Mutating a minibinder against a MarR-type protein

The surface this binder covered was a helix lined with lysine, arginine and glutamine, together with the strands and loop beside it. It belongs to an HTH marR-type domain-containing protein, where HTH stands for helix-turn-helix. The binder was a small helical protein of 63 residues.

Target sequence: MADINNSAKNSAGQAALSPDGGAEGAPGAAKAPVWDIIELLFFAYRDFVGDPDEVLAKYAFGRAHHRVLHFVNRNPGMKVADLLDILNITKQSLGRVLKQLVDQGFVEQKEGEQDRRQRLLYVTAKGEALSLKLALLQTERIERAFGQLGPGSHDTARRFLTAMIDDDNREGVLRLMARADRVKRG

Starting binder sequence: MTFEEWGRDEYIIYIDGDASDEEIQAFIDLVRDAYENGTAAEVAAEMDEDLRYFFNEWIEKLQ

The two are predicted to dock like this:
Amino acid sequence: MADINNSAKNSAGQAALSPDGGAEGAPGAAKAPVWDIIELLFFAYRDFVGDPDEVLAKYAFGRAHHRVLHFVNRNPGMKVADLLDILNITKQSLGRVLKQLVDQGFVEQKEGEQDRRQRLLYVTAKGEALSLKLALLQTERIERAFGQLGPGSHDTARRFLTAMIDDDNREGVLRLMARADRVKRG
Amino acid sequence: MTFEEWGRDEYIIYIDGDASDEEIQAFIDLVRDAYENGTAAEVAAEMDEDLRYFFNEWIEKLQ
Repeated sequence: MADINNSAKNSAGQAALSPDGGAEGAPGAAKAPVWDIIELLFFAYRDFVGDPDEVLAKYAFGRAHHRVLHFVNRNPGMKVADLLDILNITKQSLGRVLKQLVDQGFVEQKEGEQDRRQRLLYVTAKGEALSLKLALLQTERIERAFGQLGPGSHDTARRFLTAMIDDDNREGVLRLMARADRVKRG
Repeated sequence: MTFEEWGRDEYIIYIDGDASDEEIQAFIDLVRDAYENGTAAEVAAEMDEDLRYFFNEWIEKLQ
């Protein structure tokens, strides 16, 4: 709850002091928080995830439903365990969201051929249509932002976001995305 | 399909596919006991939102 940060009071005047990049003597770089990026991530994410809210509300769905629908749509035949790993939520919470998506006809599940306890997940035609609609809403915001920044911004943003992912997770995330891209091209 | 057969499938699919047979049976028994004793509302009140959703669905299944 203590959201008062020292960067608001760290410099007298609170102006962008010291454009002097030559004085790189800030030995306390680990002690000087990057408050602007920390806070911009919060506000940008808050607005980004809100774009689908009104569409989702028509089905009594929330953001967890959106996330499940998104990854199942991108990865047909995804296992429940794989989805738990991606979403980092409890089994019961995923189960409730998944049941609601299945009951309203957006997702279906099938038994795995090698293990009857293993469930493979697919979107229905209705689910694919909803997922695309939500993705296009979010795409509109992203494209508007890149339009304000000019050429090369997409590549720079992709590299920045990739670098923000934990080293141990990065390769797996990139493989997941690449696999999903290949399925949609086919 | 008996309630128990249905419940085992539902538990594996939506609640916990890694659960032991004993854990699954315990939930089946909890639901059936609450239904038979007329205590479903009291039992549901002690559950978190996600588990309560399934519990109430299963109570309705017994009706």

Every structure and outcome here was predicted by computer, and none was checked by experiment. In each round, a script chose mutations and applied them to the best design so far, called the baseline.

In the starting model, the binder's fourth helix laid D50, Y53, F54 and E57 along the target helix, from Q92 to D103. Its first helix contributed E10, I12, I13 and Y14, and the loop that followed reached the target's K91 and R117.

When Y14F+D18N+E57L was introduced in round 1, the predicted complex was weaker. In the baseline, the binder's Y14 rested against the target's G95, L98 and K99, while D18 and E57 formed salt bridges to the target's K91 and K99, respectively. The variant could not be placed reliably on the target. Removing acids that faced lysines may have hurt, but that effect could not be separated from the loss of the tyrosine hydroxyl. The starting design stayed.

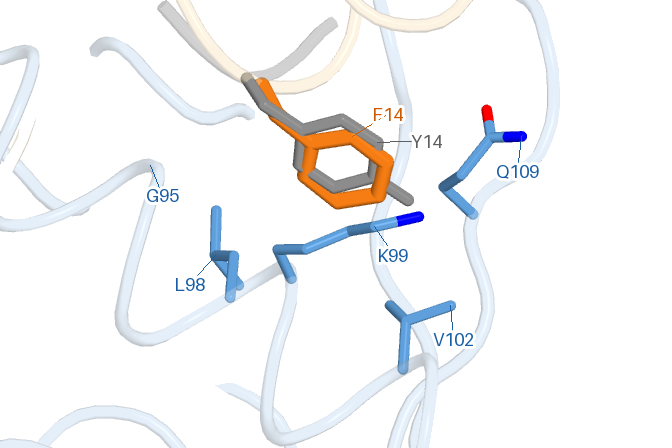
Y14F near the target's L98, K99 and Q109, with the old side chain in gray, the new one in orange and target residues in blue. Here and below, any dashes link polar atoms that lie close in one sampled model; the text goes by what most predictions agree on, which may be fewer bonds.

Round 2 concerned D48E, which was predicted to bind about as well as the baseline. This binder loop position made no lasting contact with the target as either aspartate or the longer glutamate. A backbone hydrogen bond appeared between the binder's I15 and the target's Q92, but it brought no clear benefit, and the mutation was dropped.

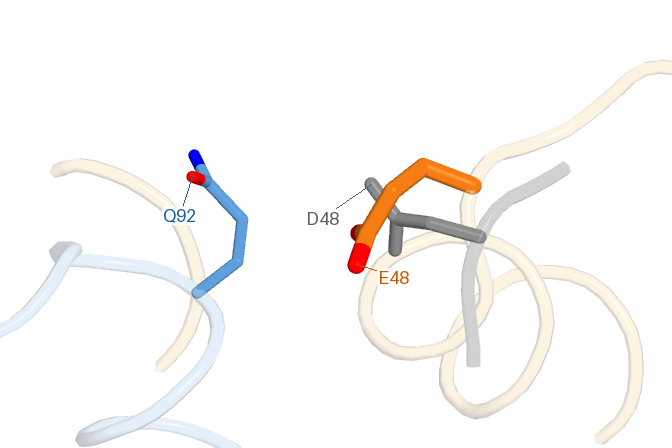
D48E, shown with the target's Q92.

The mutation in round 3 was L51M, and predicted binding improved. Leucine at this spot on the fourth helix only grazed the target's Q92, whereas methionine packed against it, probably because its unbranched, flexible chain reaches farther. Elsewhere, the binder's Y14 gained a hydrogen bond to the target's Q109 as I13 lost its packing there, and the binder's I15 formed the backbone hydrogen bond seen in round 2. L51M entered the baseline.

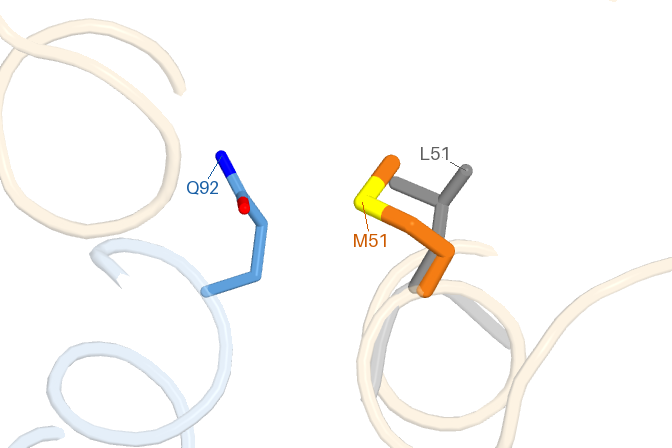
L51M beside the target's Q92.

If D50Y+F54Q was made, as in round 4, binding was expected to be far poorer. Both positions lie on the fourth helix. D50 had sat against the target's Q92 and S93, hydrogen bonding to S93 and pairing with R96, while F54 had covered the target's G95 and R96. No dependable binding arrangement emerged for the variant. Losing the charge, the ring at position 54, or both could explain this, and neither mutation was kept.

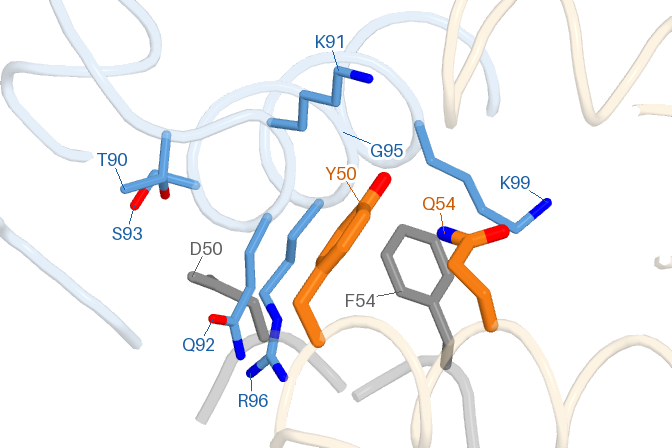
D50Y+F54Q with the target's Q92, S93, G95 and R96.

In the Y14W+E57Y variant of round 5, modelled binding was stronger than in the baseline. On the first helix, tryptophan gave up tyrosine's contact with the target's G95 and its hydrogen bond to Q109, but spread across L98, K99, V102 and Q109. On the fourth helix, E57 had been close to the target's similarly charged D103, and tyrosine instead lay against K99.

Broader nonpolar contact and relief of repulsion are both plausible reasons, though neither mutation was tested alone. The binder's E49 also gained packing on the target's R96, while E10 lost its salt bridge to the target's K99 and A19 its backbone hydrogen bond to the target's R117. Both mutations were carried forward.

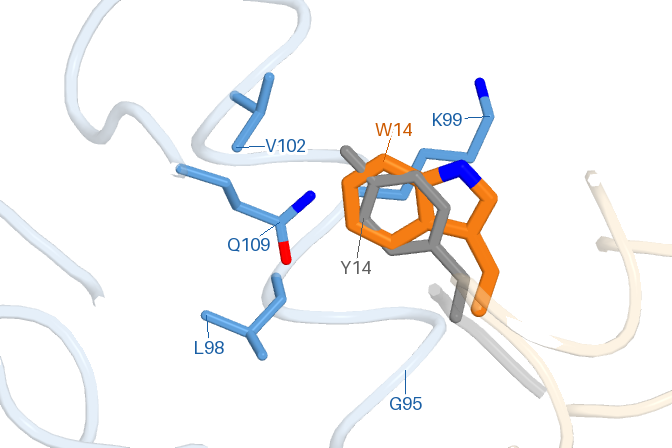
Y14W among the target's L98, K99, V102 and Q109.

When I13R was introduced in round 6, the predicted complex was about as tight as before. The isoleucine, on the first helix, had leaned on the target's R119. Arginine made a backbone hydrogen bond to the target's Q109 but brought its positive charge near R119, so gain and cost may have cancelled. The baseline stood.

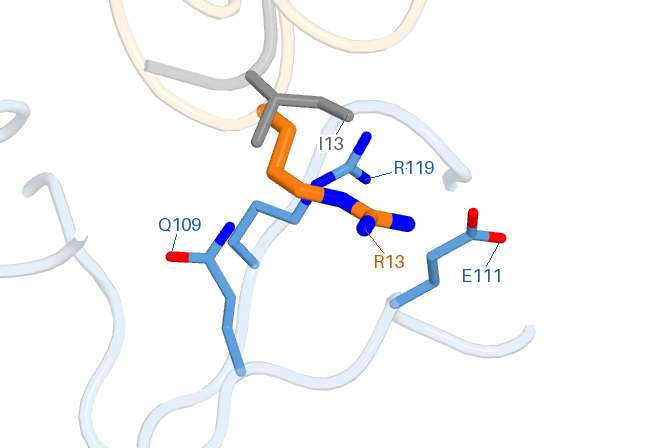
I13R with the target's Q109, E111 and R119.

As for F54V in round 7, it was predicted to bind far more loosely. The variant had no convincing position on the target and was discarded. Because glycine has no side chain, the target's G95 leaves an open patch on the helix, which phenylalanine had covered while also touching R96. Valine is nonpolar too, but was presumably too short to do the same job.

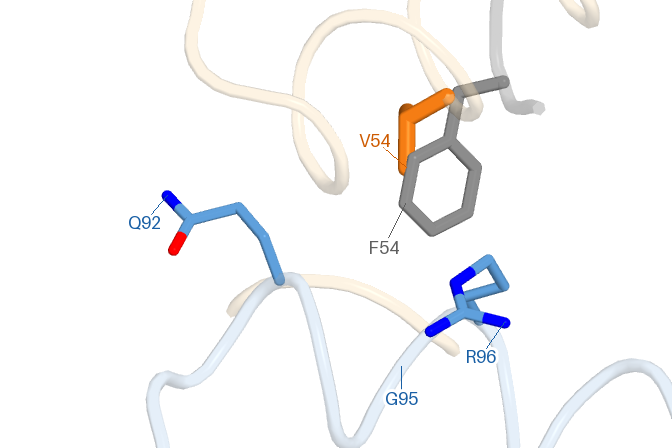
F54V facing the target's Q92, G95 and R96.

Round 8 examined I13R+I24A+E60K, and predicted binding held about level. Arginine only brushed the target's Q109 and R119, where isoleucine had packed against R119. Position 24, on the binder's second helix, and position 60, on its fourth, had no consistent target contact before or after, which fits the lack of effect. The set was not adopted.

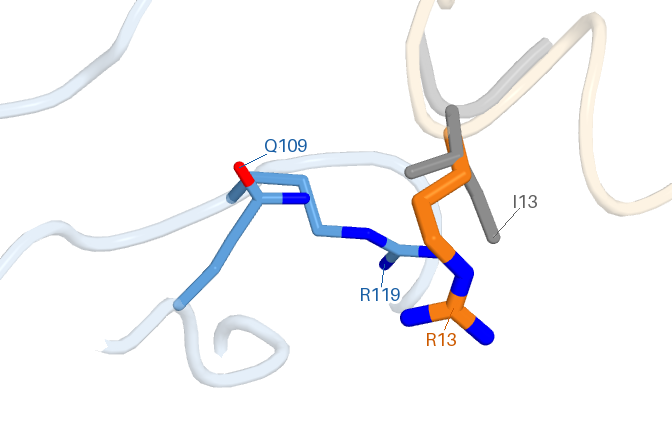
I13R near the target's Q109 and R119.

With I15V+D50E in round 9, binding was expected to be much poorer. The binder's I15, on the first helix, had made only glancing contact with the target's K91 and Q92, while D50 was closely engaged with the target's Q92, S93 and R96. The variant found no reliable fit and was set aside. Glutamate keeps the charge but adds a carbon, which may have spoiled the hydrogen bond geometry, although the valine could also have contributed.

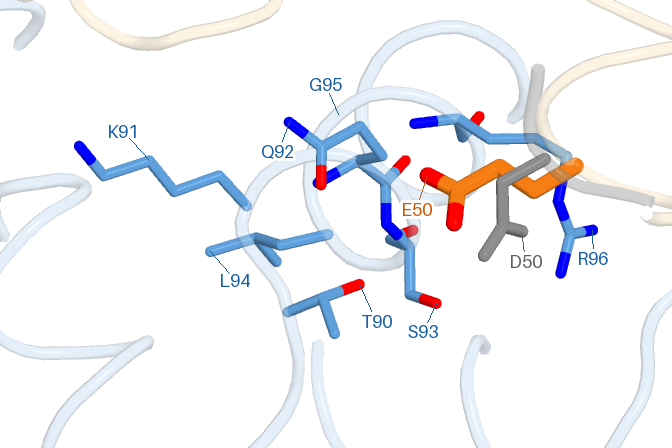
D50E laid onto the earlier design's pose, with the target's Q92, S93 and R96.

In the E10S+E49A+F54Y variant of round 10, computed binding was far weaker than in the baseline. The binder's E10 had hardly reached the target's K99, but E49, on the fourth helix, had both packed against the target's R96 and formed a salt bridge with it. Alanine cannot supply that charge, and a hydroxyl added to F54 might crowd the target helix near G95. With no trustworthy structure for the variant, these remained guesses. The baseline was unchanged.

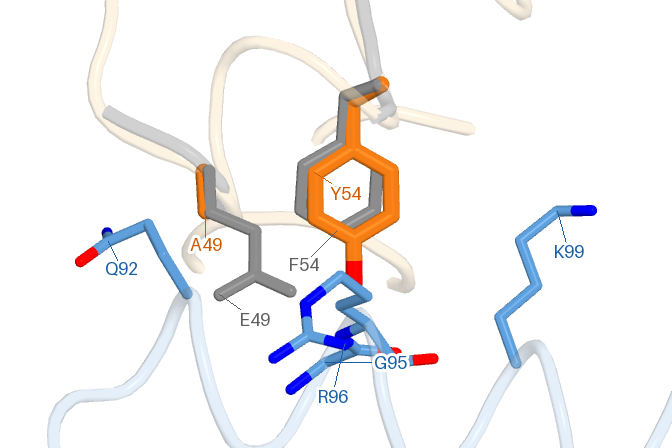
E49A+F54Y laid onto the earlier design's pose, with the target's G95, R96 and K99.

When I12E was introduced in round 11, the predicted strength of the complex was essentially no different. Isoleucine had rested on the target's R117, and glutamate formed no stable contact despite its complementary charge. The binder also lost D16's packing on the target's K91 and G17's backbone hydrogen bond to R117. The contacts did not explain why these losses were tolerated. I12E was not kept.

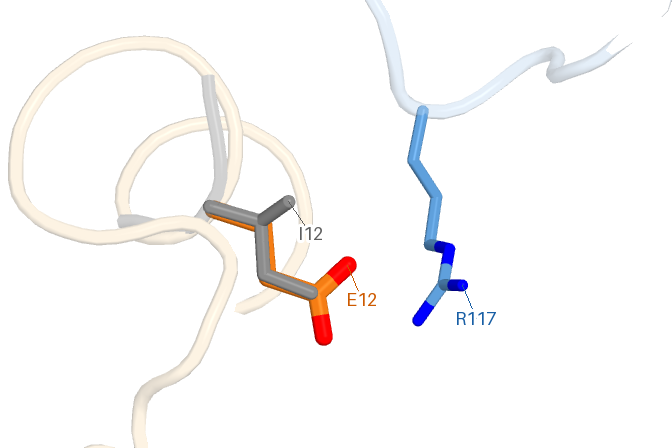
I12E beside the target's R117.

Round 12 brought D16N+D18E+Y57R, predicted to bind much more loosely. In the binder's loop, N16 made a hydrogen bond to the target's K91 in place of aspartate's packing and salt bridge, while E18 preserved its pairing with that lysine. At position 57, a ring lying on the target's K99 became a positive charge near it. Making the binder more positive opposite these lysines was a likely cause, though no single mutation could be blamed. All were discarded.

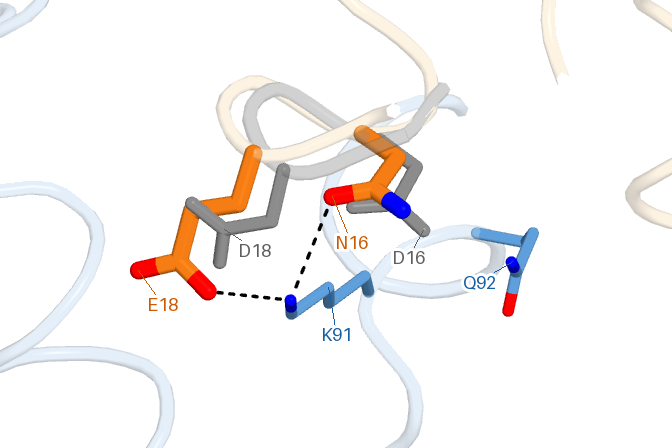
D16N+D18E with the target's K91 and Q92.

The mutation in round 13 was D16Y, and predicted binding worsened sharply. Tyrosine found nonpolar contacts with the target's V80, A81 and L84, but gave up the packing and salt bridge with K91. The binder's I13 also lost its packing on the target's R119. The new contacts apparently could not replace the charge pair, a reading consistent with round 12. Aspartate stayed.

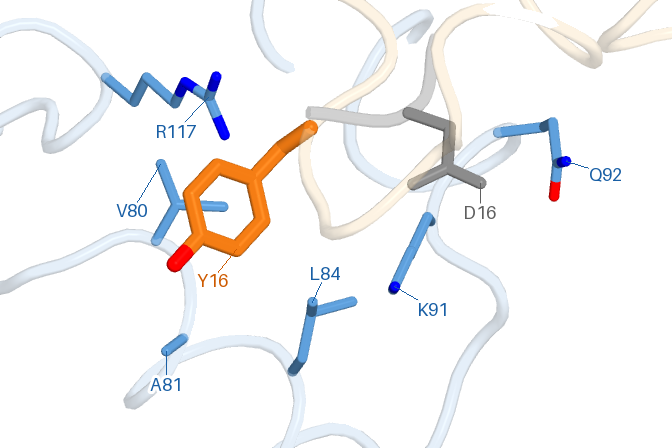
D16Y with the target's V80, A81, L84 and K91.

If I12V+Y53R+F54R was made, as in round 14, the expectation was far poorer binding. Y53 had stretched along the target's R96, K99 and Q100, next to F54 on the target's G95 and R96. The variant could not be positioned with any certainty and was dropped. Arginines here probably sacrificed ring packing and repelled the basic helix. Any effect of shortening I12, which had touched the target's R117, could not be separated out.

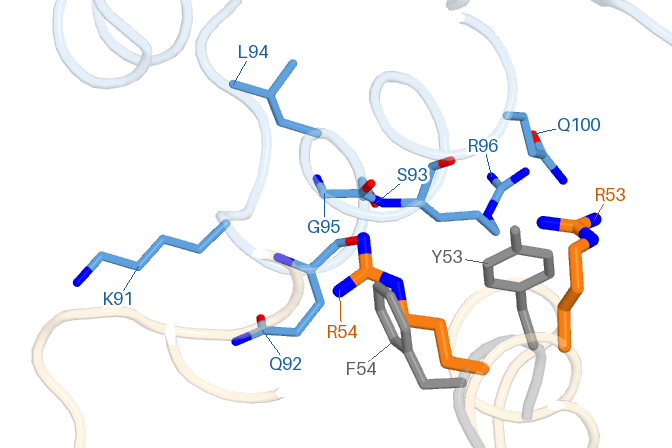
Y53R+F54R laid onto the earlier design's pose, with the target's G95, R96 and Q100.

In the W14Y+I15M variant of round 15, modelled binding was much weaker than in the baseline. Tyrosine still touched the target's L98 and K99 and hydrogen bonded to Q109, but lacked tryptophan's packing on V102 and Q109. M15 made a backbone hydrogen bond to the target's Q92, which isoleucine had only skimmed. The target's K99 gained a salt bridge from the binder's E10 and a hydrogen bond from Y57, while its R96 lost packing from E49. The added polar contacts seemingly did not make up for lost packing, though methionine may have had its own cost. The baseline remained.

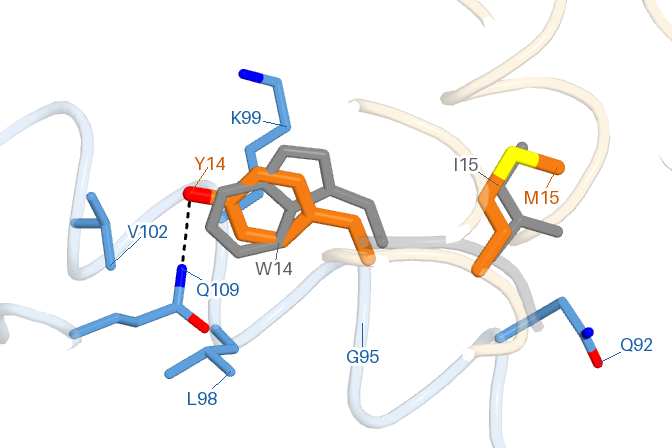
W14Y+I15M with the target's Q92, L98, K99, V102 and Q109.

When I13R+G17P+I24A was introduced in round 16, the predicted complex was tighter. R13 traded packing on the target's R119 for a nearby like charge, and position 24 still made no regular target contact. P17 lightly touched the target's V80 and R117, and the backbone hydrogen bond to R117 passed from the binder's G17 to A19. These contacts alone did not explain the gain. Since I13R and I24A had appeared in round 8 without benefit, proline may have helped by stiffening the loop, but it was never tested alone. All three mutations were kept.

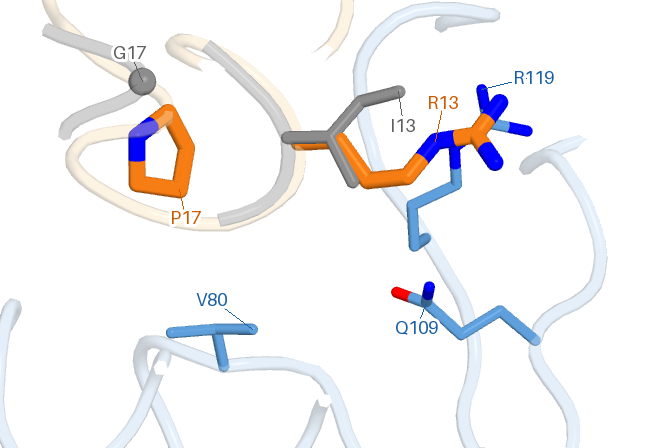
I13R+G17P with the target's V80, Q109 and R119.

That made I13R+Y14W+G17P+I24A+L51M+E57Y the best design overall, with a confidently modelled interface and far better predicted binding than the start.

Final binder sequence: MTFEEWGRDEYIRWIDPDASDEEAQAFIDLVRDAYENGTAAEVAAEMDEDMRYFFNYWIEKLQ

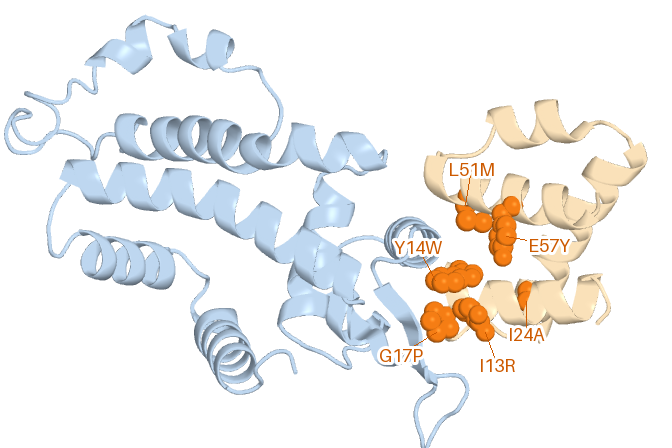
The whole final complex, with the target in pale blue, the binder in pale orange and side chains that differ from the start as orange spheres.

For this target, the predictions favored large, mostly aromatic side chains lying along the exposed helix. The clearest case was phenylalanine at binder position 54, over the target's G95 and R96, since every variant that replaced it fared far worse. Methionine at 51 helped on its own, reaching the target's Q92. Tryptophan at 14 and tyrosine at 57 helped as a pair, covering the target's L98, K99, V102 and Q109, with the binder's Y53 alongside.

Around that core, the predictions favored acids facing the target's positive charges: the binder's D16 and D18 at K91, and its E49 and D50 at R96, with the most direct evidence for D16. Binder positions 12, 13, 24, 48 and 60 tolerated some change, and proline suited the loop at 17. The changes to avoid, by these predictions, were shrinking F54, trading the acid at 16 for nonpolar contact, and putting arginines in place of the rings that lie against the basic helix.